# Mutating a minibinder against ribosomal protein uL18

The target is bacterial uL18, a protein of the large ribosomal subunit. The site is a face of β-strands and neighboring loops, where exposed tyrosines lie among polar and charged side chains.

Target sequence: MKKHITTDRKIRRKKRVSMNIIGSAEKPRISVYRSTKNVYAQAIDDTTETTVCAVHSKTVPNGKKADESFEVGKKLGTLLKEKNITKAVFDRGPYTYLGRVKRLAEGLREAGIQV

Starting binder, 94 residues: GVKEFERRVNKFVRDLLKKFKREVIEAAKKGKKAVEKAKDDFWDNWIEFHVKGNAIAKAEENPEKKKEMARIIHKAGRYMEEQEPRLLEIYGNQ

Predicted complex (target, then binder):
């Protein structure tokens, strides 16, 4: 039995602790739920336990050249800018950076949000 | 009111997590593709419920009740974010 299995478990626990990222009014936490059909992104103020704004992929263009995740991020960023919020902390959750999560972050940055 | 909204949210969370657990156990026997489908079904169901819950909270005119309804959904969302990977680790072969 190798003790390195224990080291791997510590690494996974460290990731879970860092996933306790705290959003605020001036720098909300970007939370993403996704499936094969849908993307739903929220900007969350954890200090008040409220959603500042949210975008469902059904509300953005899904045309032939549009990337739904990018458009969700761009729309979310636009909503944040309307509220005078220019910074956010991204909470990728248990997902690795796959193209869709990265595209959402790129959409936020396109709208002027420092992520 | 708010208590009934909370009871409905809590019931949905429990039911969805029970369903997800069963689906993950069965999917683990079939392979990684089936497990990914179970994950997709879980989040699709949660997203749909969450959107409806937010709409109900947004429609509430009493500001204190509106805030409390939003808090109920927020806490449920954090719980779902915690439980999905936990159940996958326990039952999905990790």
């Amino acid at each position: 039995m190798k003790k390195h299995i224990t080291t791997d478990r510590k690494i996974r626990r460290k990731k879970r602790v860092s996933m306790n990222i705290i959003g605020s009014a001036e720098k909300p936490r970007i939370s993403v739920y996704r499936s094969t059909k849908n993307v739903y992104a929220q900007a969350i103020d954890d200090t008040t336990e409220t959603t500042v704004c949210a975008v469902h992929s059904k509300t953005v263009p899904n045309g032939k050249k549009a990337d739904e995740s990018f458009e969700v991020g761009k729309k979310l960023g636009t909503l944040l800018k309307e509220k005078n919020i220019t910074k956010a902390v991204f909470d990728r959750g248990p997902y690795t950076y796959l193209g869709r999560v990265k595209r959402l972050a790129e959409g936020l940055r396109e709208a002027g949000i420092q992520v | 009111g708010v208590k009934e909204f909370e009871r409905r949210v809590n019931k949905f969370v429990r039911d969805l997590l029970k369903k997800f657990k069963r689906e993950v156990i069965e999917a683990a026997k079939k392979g990684k593709k089936a497990v990914e489908k179970a994950k997709d079904d879980f989040w699709d169901n949660w997203i749909e419920f969450h959107v409806k819950g937010n709409a109900i909270a947004k429609a509430e005119e009493n500001p204190e009740k509106k805030k409390e309804m939003a808090r109920i959904i927020h806490k449920a969302g954090r719980y779902m974010e915690e439980q999905e990977p936990r159940l996958l680790e326990i039952y999905g072969n990790q």

All structures and outcomes here are computed predictions, and none has been verified by measurement.

At the start, the binder's helix 2 lays W43, W46, I47, H50 and V51 across target Y33 and Y40, while binder D40 and D44 meet the target loop from S35 to N38. Helix 3 faces target R29, Y33, E49 and D91. Each variant is made from, and compared with, the best design so far.

## I47L

Q: Predict the consequence of I47L for target engagement.

A: Engagement is predicted to weaken. Binder I47, in helix 2, rests against target Y33, Y40 and H56. With leucine, the binder cannot be placed reliably. The two side chains are the same size, so isoleucine's shape probably matters here.

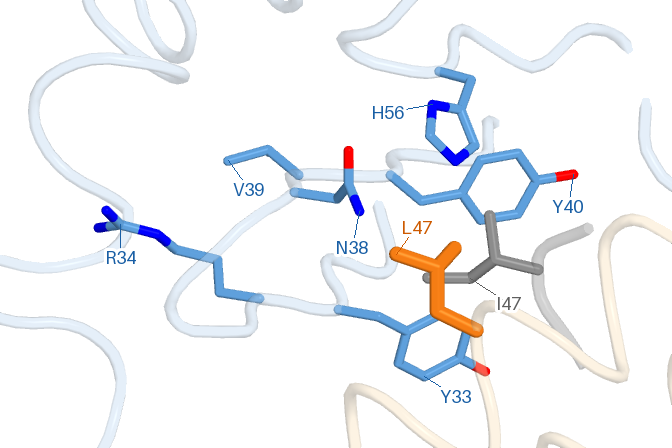
I47L, with the old side chain in gray, the new one in orange and target residues, including Y33, Y40 and H56, in blue. The close-ups each come from a single predicted structure, whose polar contacts are dashed; only those that persist from model to model count as bonds in the text.

## H50F

Q: Is binding to the target lower or higher after H50F?

A: Neither; predicted binding is essentially the same. Phenylalanine preserves this helix 2 contact with target Y40 and also reaches target Q42. Either ring seems to serve, and H50 stays.

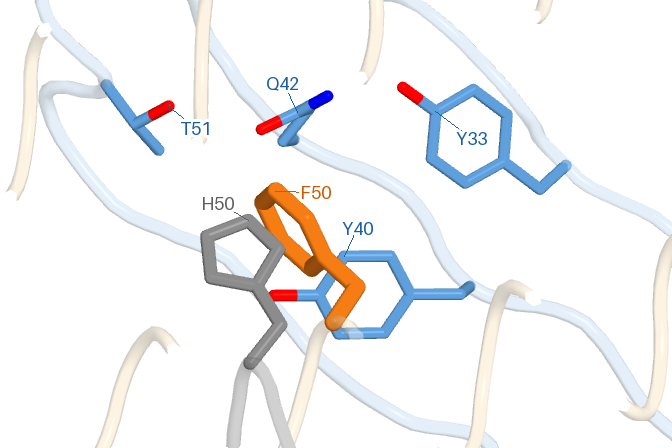
H50F beside target Y33, Y40 and Q42.

## I47W

Q: Does I47W help or hurt?

A: It hurts predicted binding. Isoleucine's fit against target Y33, Y40 and H56 again gives way to an uncertain placement. Taken with I47L, this suggests that neither hydrophobicity nor bulk can substitute for its β-branched shape.

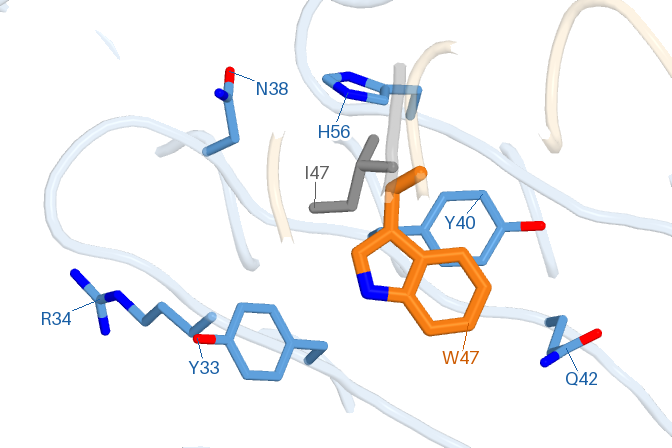
I47W among target Y33, Y40 and H56.

## D44N

Q: Explain how D44N changes binding.

A: It leaves modelled binding as is. Binder D44, in helix 2, hydrogen-bonds to target S35 and N38. Asparagine keeps only the N38 bond, while binder I47 gains contact with target R34 and N38. The charge appears dispensable, but D44 stays.

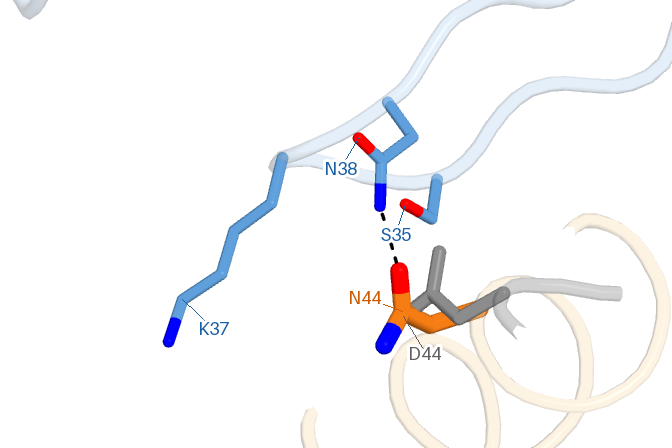
D44N beside target S35, K37 and N38.

## E81R

Q: What is the consequence of E81R for target engagement?

A: Stronger engagement is predicted. Binder E81, in helix 3, forms a salt bridge with target R29 and hydrogen-bonds to target S31 and Y33, but lies near the target's negative D91. Arginine reverses the charge relationships, pairing with D91 and lying near positive R29, while still touching Y33.

The binder shifts, and its H50 gains a hydrogen bond to target Q42. The new pairing and placement plausibly outweigh the losses. E81R is carried forward.

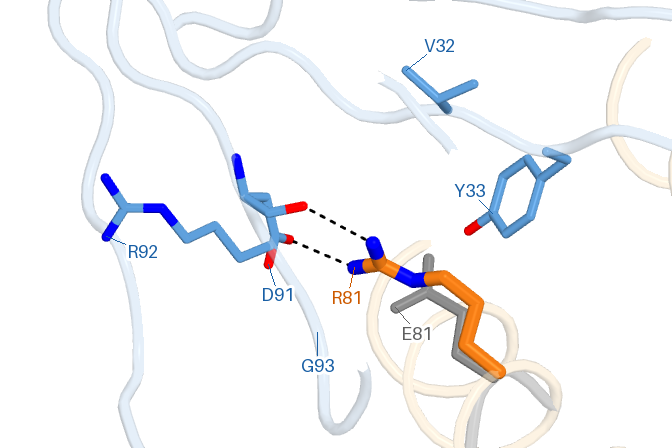
E81R near target Y33 and D91, with the old binder superimposed on the new pose.

## K67Y

Q: Is binding lower or higher after K67Y?

A: Lower, in the prediction. Binder K67, in helix 3, lies against target T48, and tyrosine touches target E49 as well. The added contact may not repay the loss of a flexible, positive side chain near that acid.

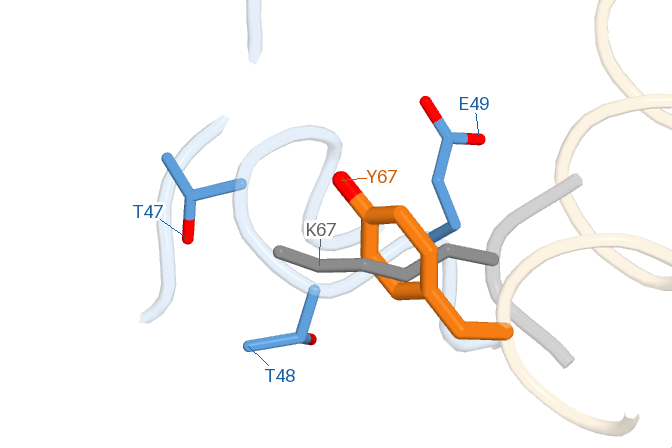
K67Y beside target T47, T48 and E49.

## V13K

Q: Does V13K help or hurt?

A: It is predicted to hurt. Neither residue at this helix 1 position makes lasting contact with the target, so the interface does not explain the result. A charge in place of valine might disturb the binder's own fold.

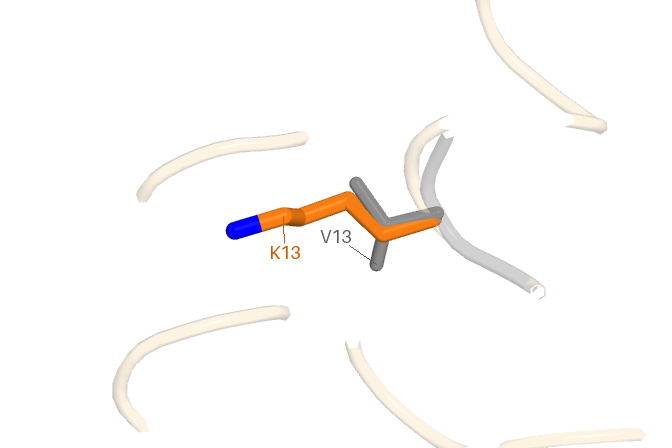
V13K, with the old binder superimposed on the new pose and no target residue near enough to draw.

## K67R

Q: Explain briefly how K67R changes binding.

A: It boosts predicted binding. Lysine rests on target T48, whereas arginine only grazes target T48 and E49 as the binder repositions. The positive charge is preserved, but these light contacts do not account for the gain. K67R joins E81R in the best design so far.

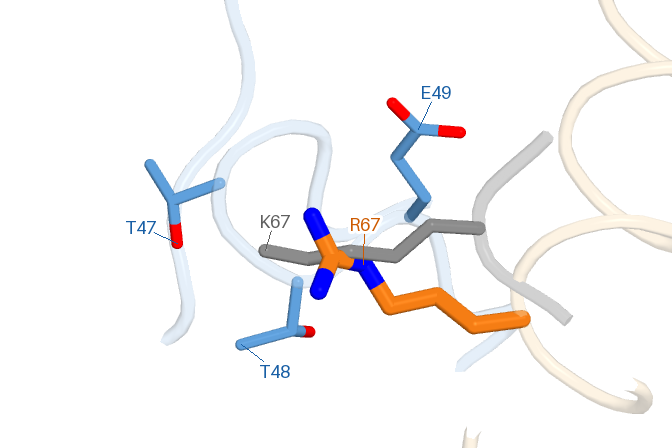
K67R beside target T47, T48 and E49.

## H74E

Q: Predict how H74E affects target engagement.

A: Weaker engagement is expected. Binder H74, in helix 3, now sits against target I44 and hydrogen-bonds to target T51. Glutamate trades these for a salt bridge with target R29, and binder R81 moves its hydrogen bond from the target backbone at D91 to V32. The charge pair apparently cannot replace histidine's fit.

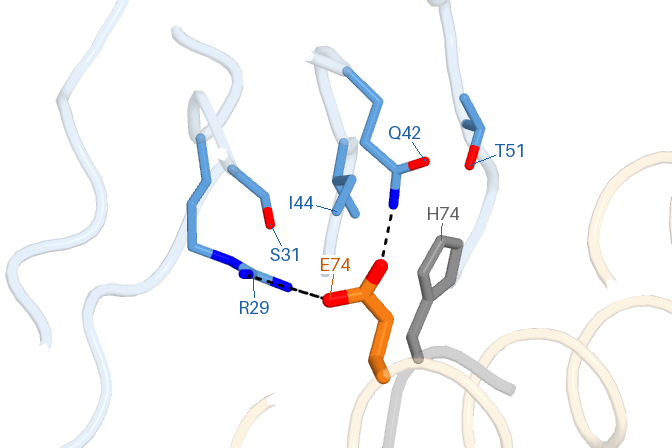
H74E among target R29, I44 and T51.

## P85R

Q: Does P85R leave binding lower or higher?

A: Computed binding is lower. Both residues at this helix 3 position contact target Y95. Elsewhere, binder W43 loses target R34, and binder R81 switches its hydrogen bond from the target backbone at D91 to V32. The cost may be indirect, but the contacts do not settle it.

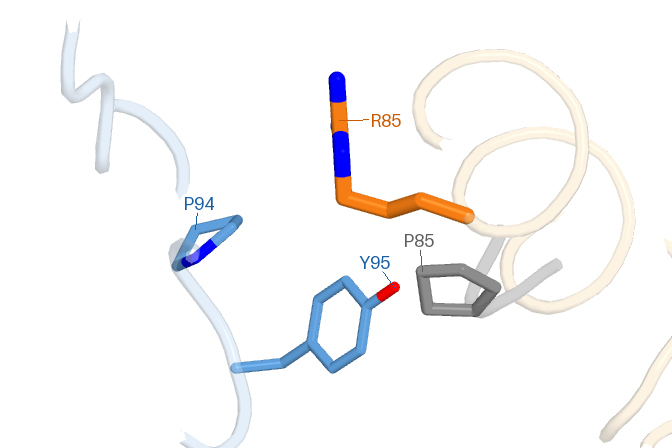
P85R beside target P94 and Y95.

## W43Y

Q: Does W43Y help or hurt?

A: It hurts predicted binding badly. Binder W43, in helix 2, leans on target Y33 and R34, while tyrosine merely brushes these and target S35 and Y95. The binder moves: its R81 gains a hydrogen bond to target Y33, but its I47 and H50 lose that ring, and I47 also loses target N38. The broad indole probably helps seat the whole helix.

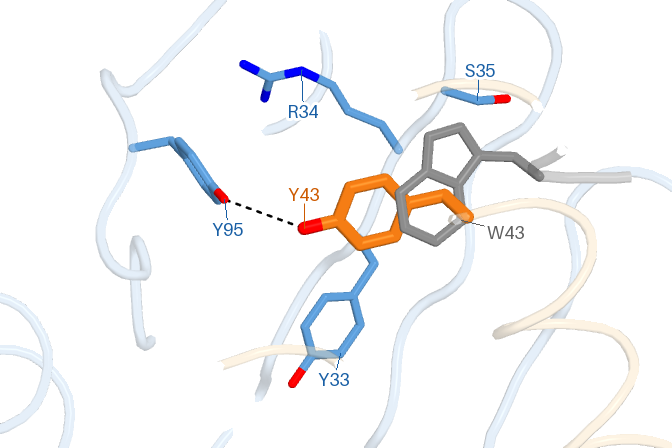
W43Y among target Y33, R34, S35 and Y95.

## R78L

Q: How does R78L change binding?

A: It sharply erodes modelled binding. Binder R78, in helix 3, lies near the target's positive R29. Leucine removes that repulsion but scarcely reaches R29. Binder V51 gains target H56, and binder H74 and K75 gain target E49, yet helix 2 loses contacts with target R34, N38 and Q42. That rearrangement may cost more than the charge relief returns.

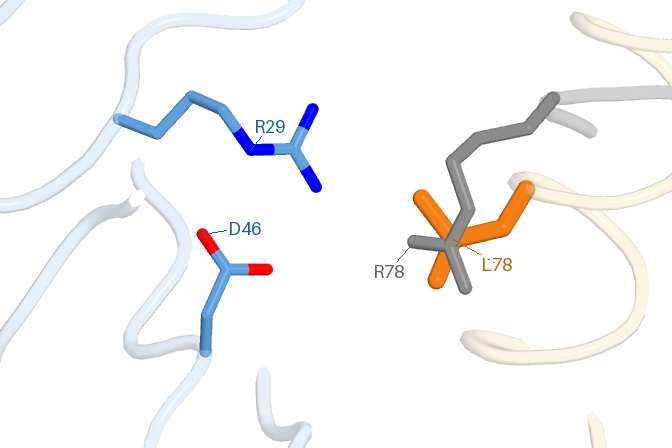
R78L near target R29 and D46.

## H74W

Q: Predict the consequence of H74W for engagement.

A: Much weaker engagement is predicted. Tryptophan keeps histidine's contact with target I44 and adds target E49, but loses the hydrogen bond to target T51. The binder shifts and, despite gains elsewhere, gives up helix 2 contacts with target R34, N38 and Q42. Together with H74E, this suggests a preference for a compact, polar ring.

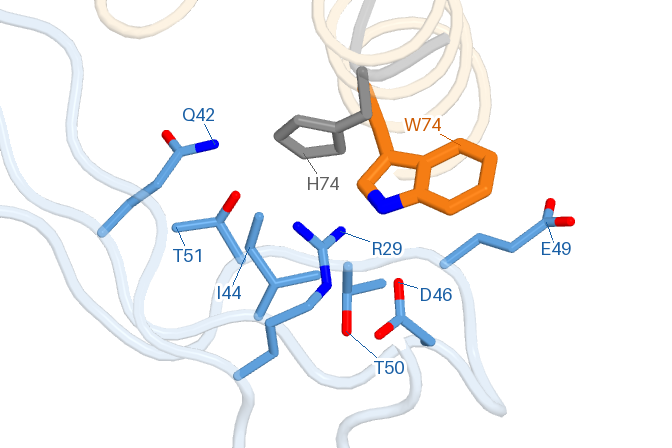
H74W among target I44, E49 and T51.

## A70Y

Q: Is binding lower or higher after A70Y?

A: Predicted binding is much higher. Binder A70, in helix 3, hardly reaches target E49, whereas tyrosine lies across target T50 and T51. The binder resettles, with its H74 gaining target T50, its W43 releasing target R34, and its R81 bonding to the target backbone at V32 instead of D91. The ring probably covers surface that alanine leaves open. A70Y is carried forward with K67R/E81R.

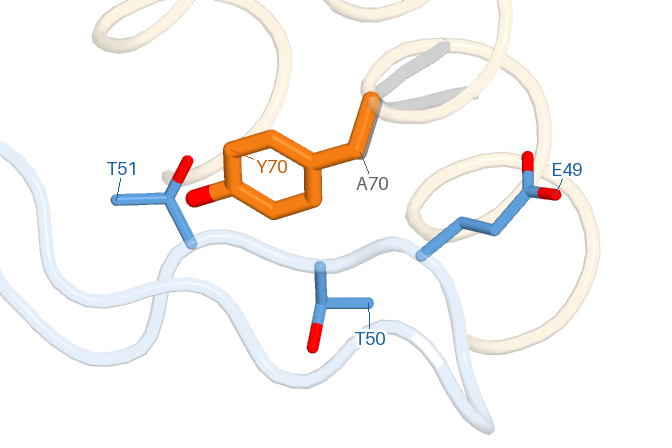
A70Y beside target E49, T50 and T51, with the old binder superimposed on the new pose.

## W43T

Q: Does W43T help or hurt?

A: It is expected to hurt. Tryptophan contacts target Y33, while threonine meets target R34 and S35 instead. In the shifted complex, binder H50 and N54 add contacts with target Q42 and T51, respectively, but binder I47 loses target H56. As with W43Y, a smaller side chain seems unable to hold helix 2 in place.

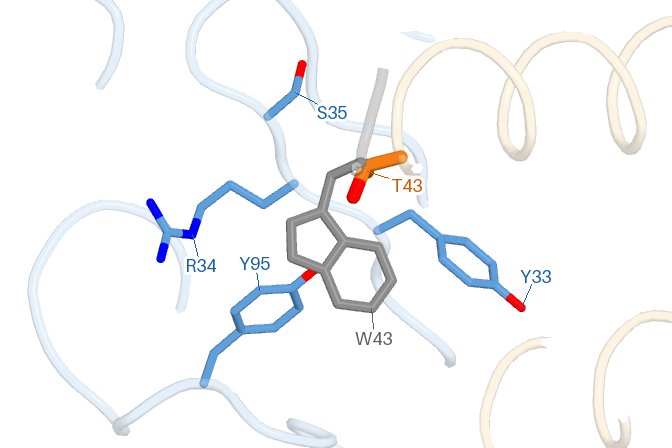
W43T among target Y33, R34 and S35.

## E84M

Q: Explain briefly how E84M changes binding.

A: It leaves predicted binding about where it is. Neither glutamate nor methionine at this helix 3 position engages the target consistently, which may be why the swap matters little. E84 stays.

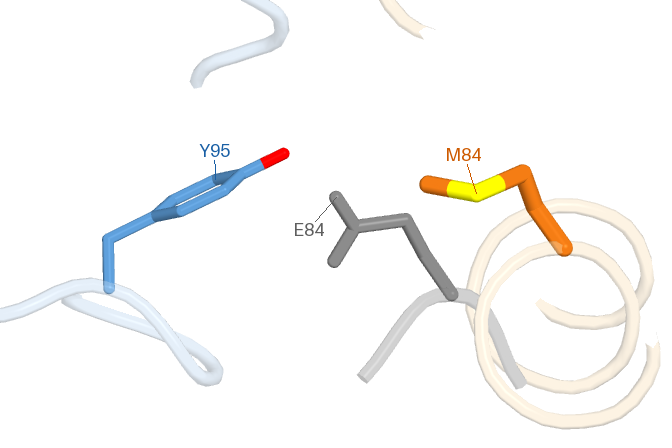
E84M near target Y95.

## R67K

Q: What does R67K mean for target engagement?

A: Essentially no change is predicted. Binder R67 now touches target T48 and T50, and lysine keeps only T48. Arginine's earlier advantage is no longer evident, perhaps because binder Y70 now secures this region. R67 stays.

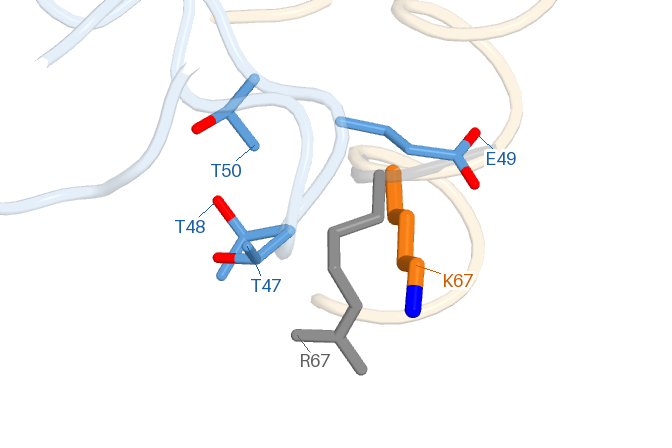
R67K beside target T48, E49 and T50.

## R78G

Q: Is binding lower or higher after R78G?

A: Neither; computed binding is about the same. Glycine removes the positive charge near target R29 and makes only marginal contact with target Y33, while binder R71 gains a salt bridge with target E49. Arginine thus seems dispensable here, and the R78L penalty may be specific to leucine or to the design lacking Y70. R78 stays.

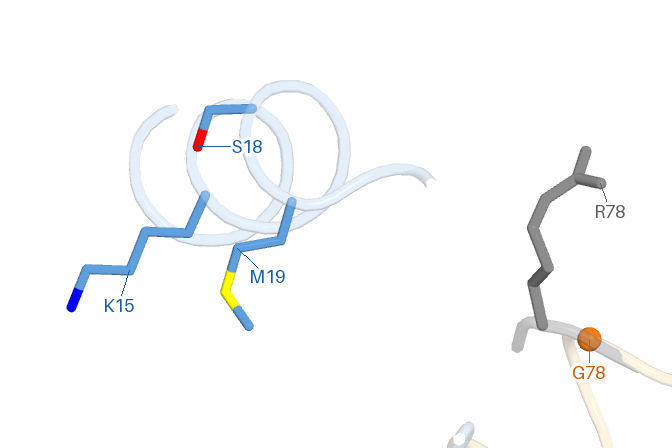
R78G with target K15, S18 and M19.

## What uL18 wants from a binder

The best design overall is K67R/A70Y/E81R, predicted to bind far better than the start, with a confidently modelled interface.

Final sequence: GVKEFERRVNKFVRDLLKKFKREVIEAAKKGKKAVEKAKDDFWDNWIEFHVKGNAIAKAEENPEKKREMYRIIHKAGRYMREQEPRLLEIYGNQ

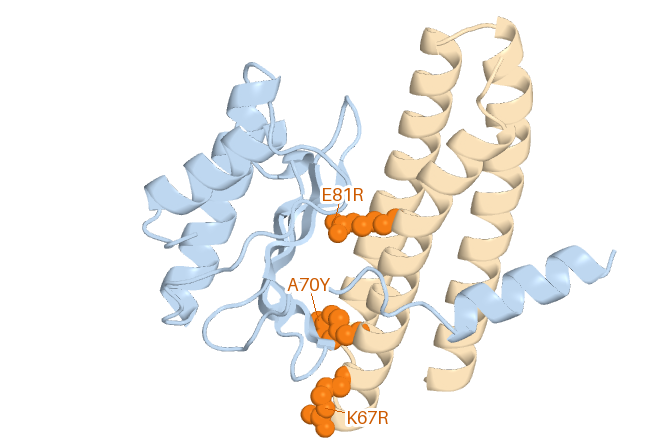
The final complex, with the target in pale blue, the binder in pale orange and side chains that differ from the start as orange spheres.

On binder helix 2, the predictions favor a close fit to the target's aromatic patch: tryptophan at 43 against target Y33, and isoleucine at 47 against target Y33, Y40 and H56. There is more freedom at binder position 50, where histidine and phenylalanine fare alike, and at 44, where aspartate or asparagine can hydrogen-bond to the target loop.

On helix 3, they favor tyrosine at 70 over target T50 and T51, histidine at 74 against target I44 and T51, and arginine at 81 paired with target D91. Binder position 67 appears to prefer a positive side chain, with lysine and arginine comparable once Y70 is present.

The predictions argue against shrinking binder W43, reshaping I47, making H74 acidic or bulky, and placing lysine at 13, tyrosine at 67, leucine at 78 or arginine at 85. Above all, they favor adding contacts that leave helix 2 seated on the target's tyrosines.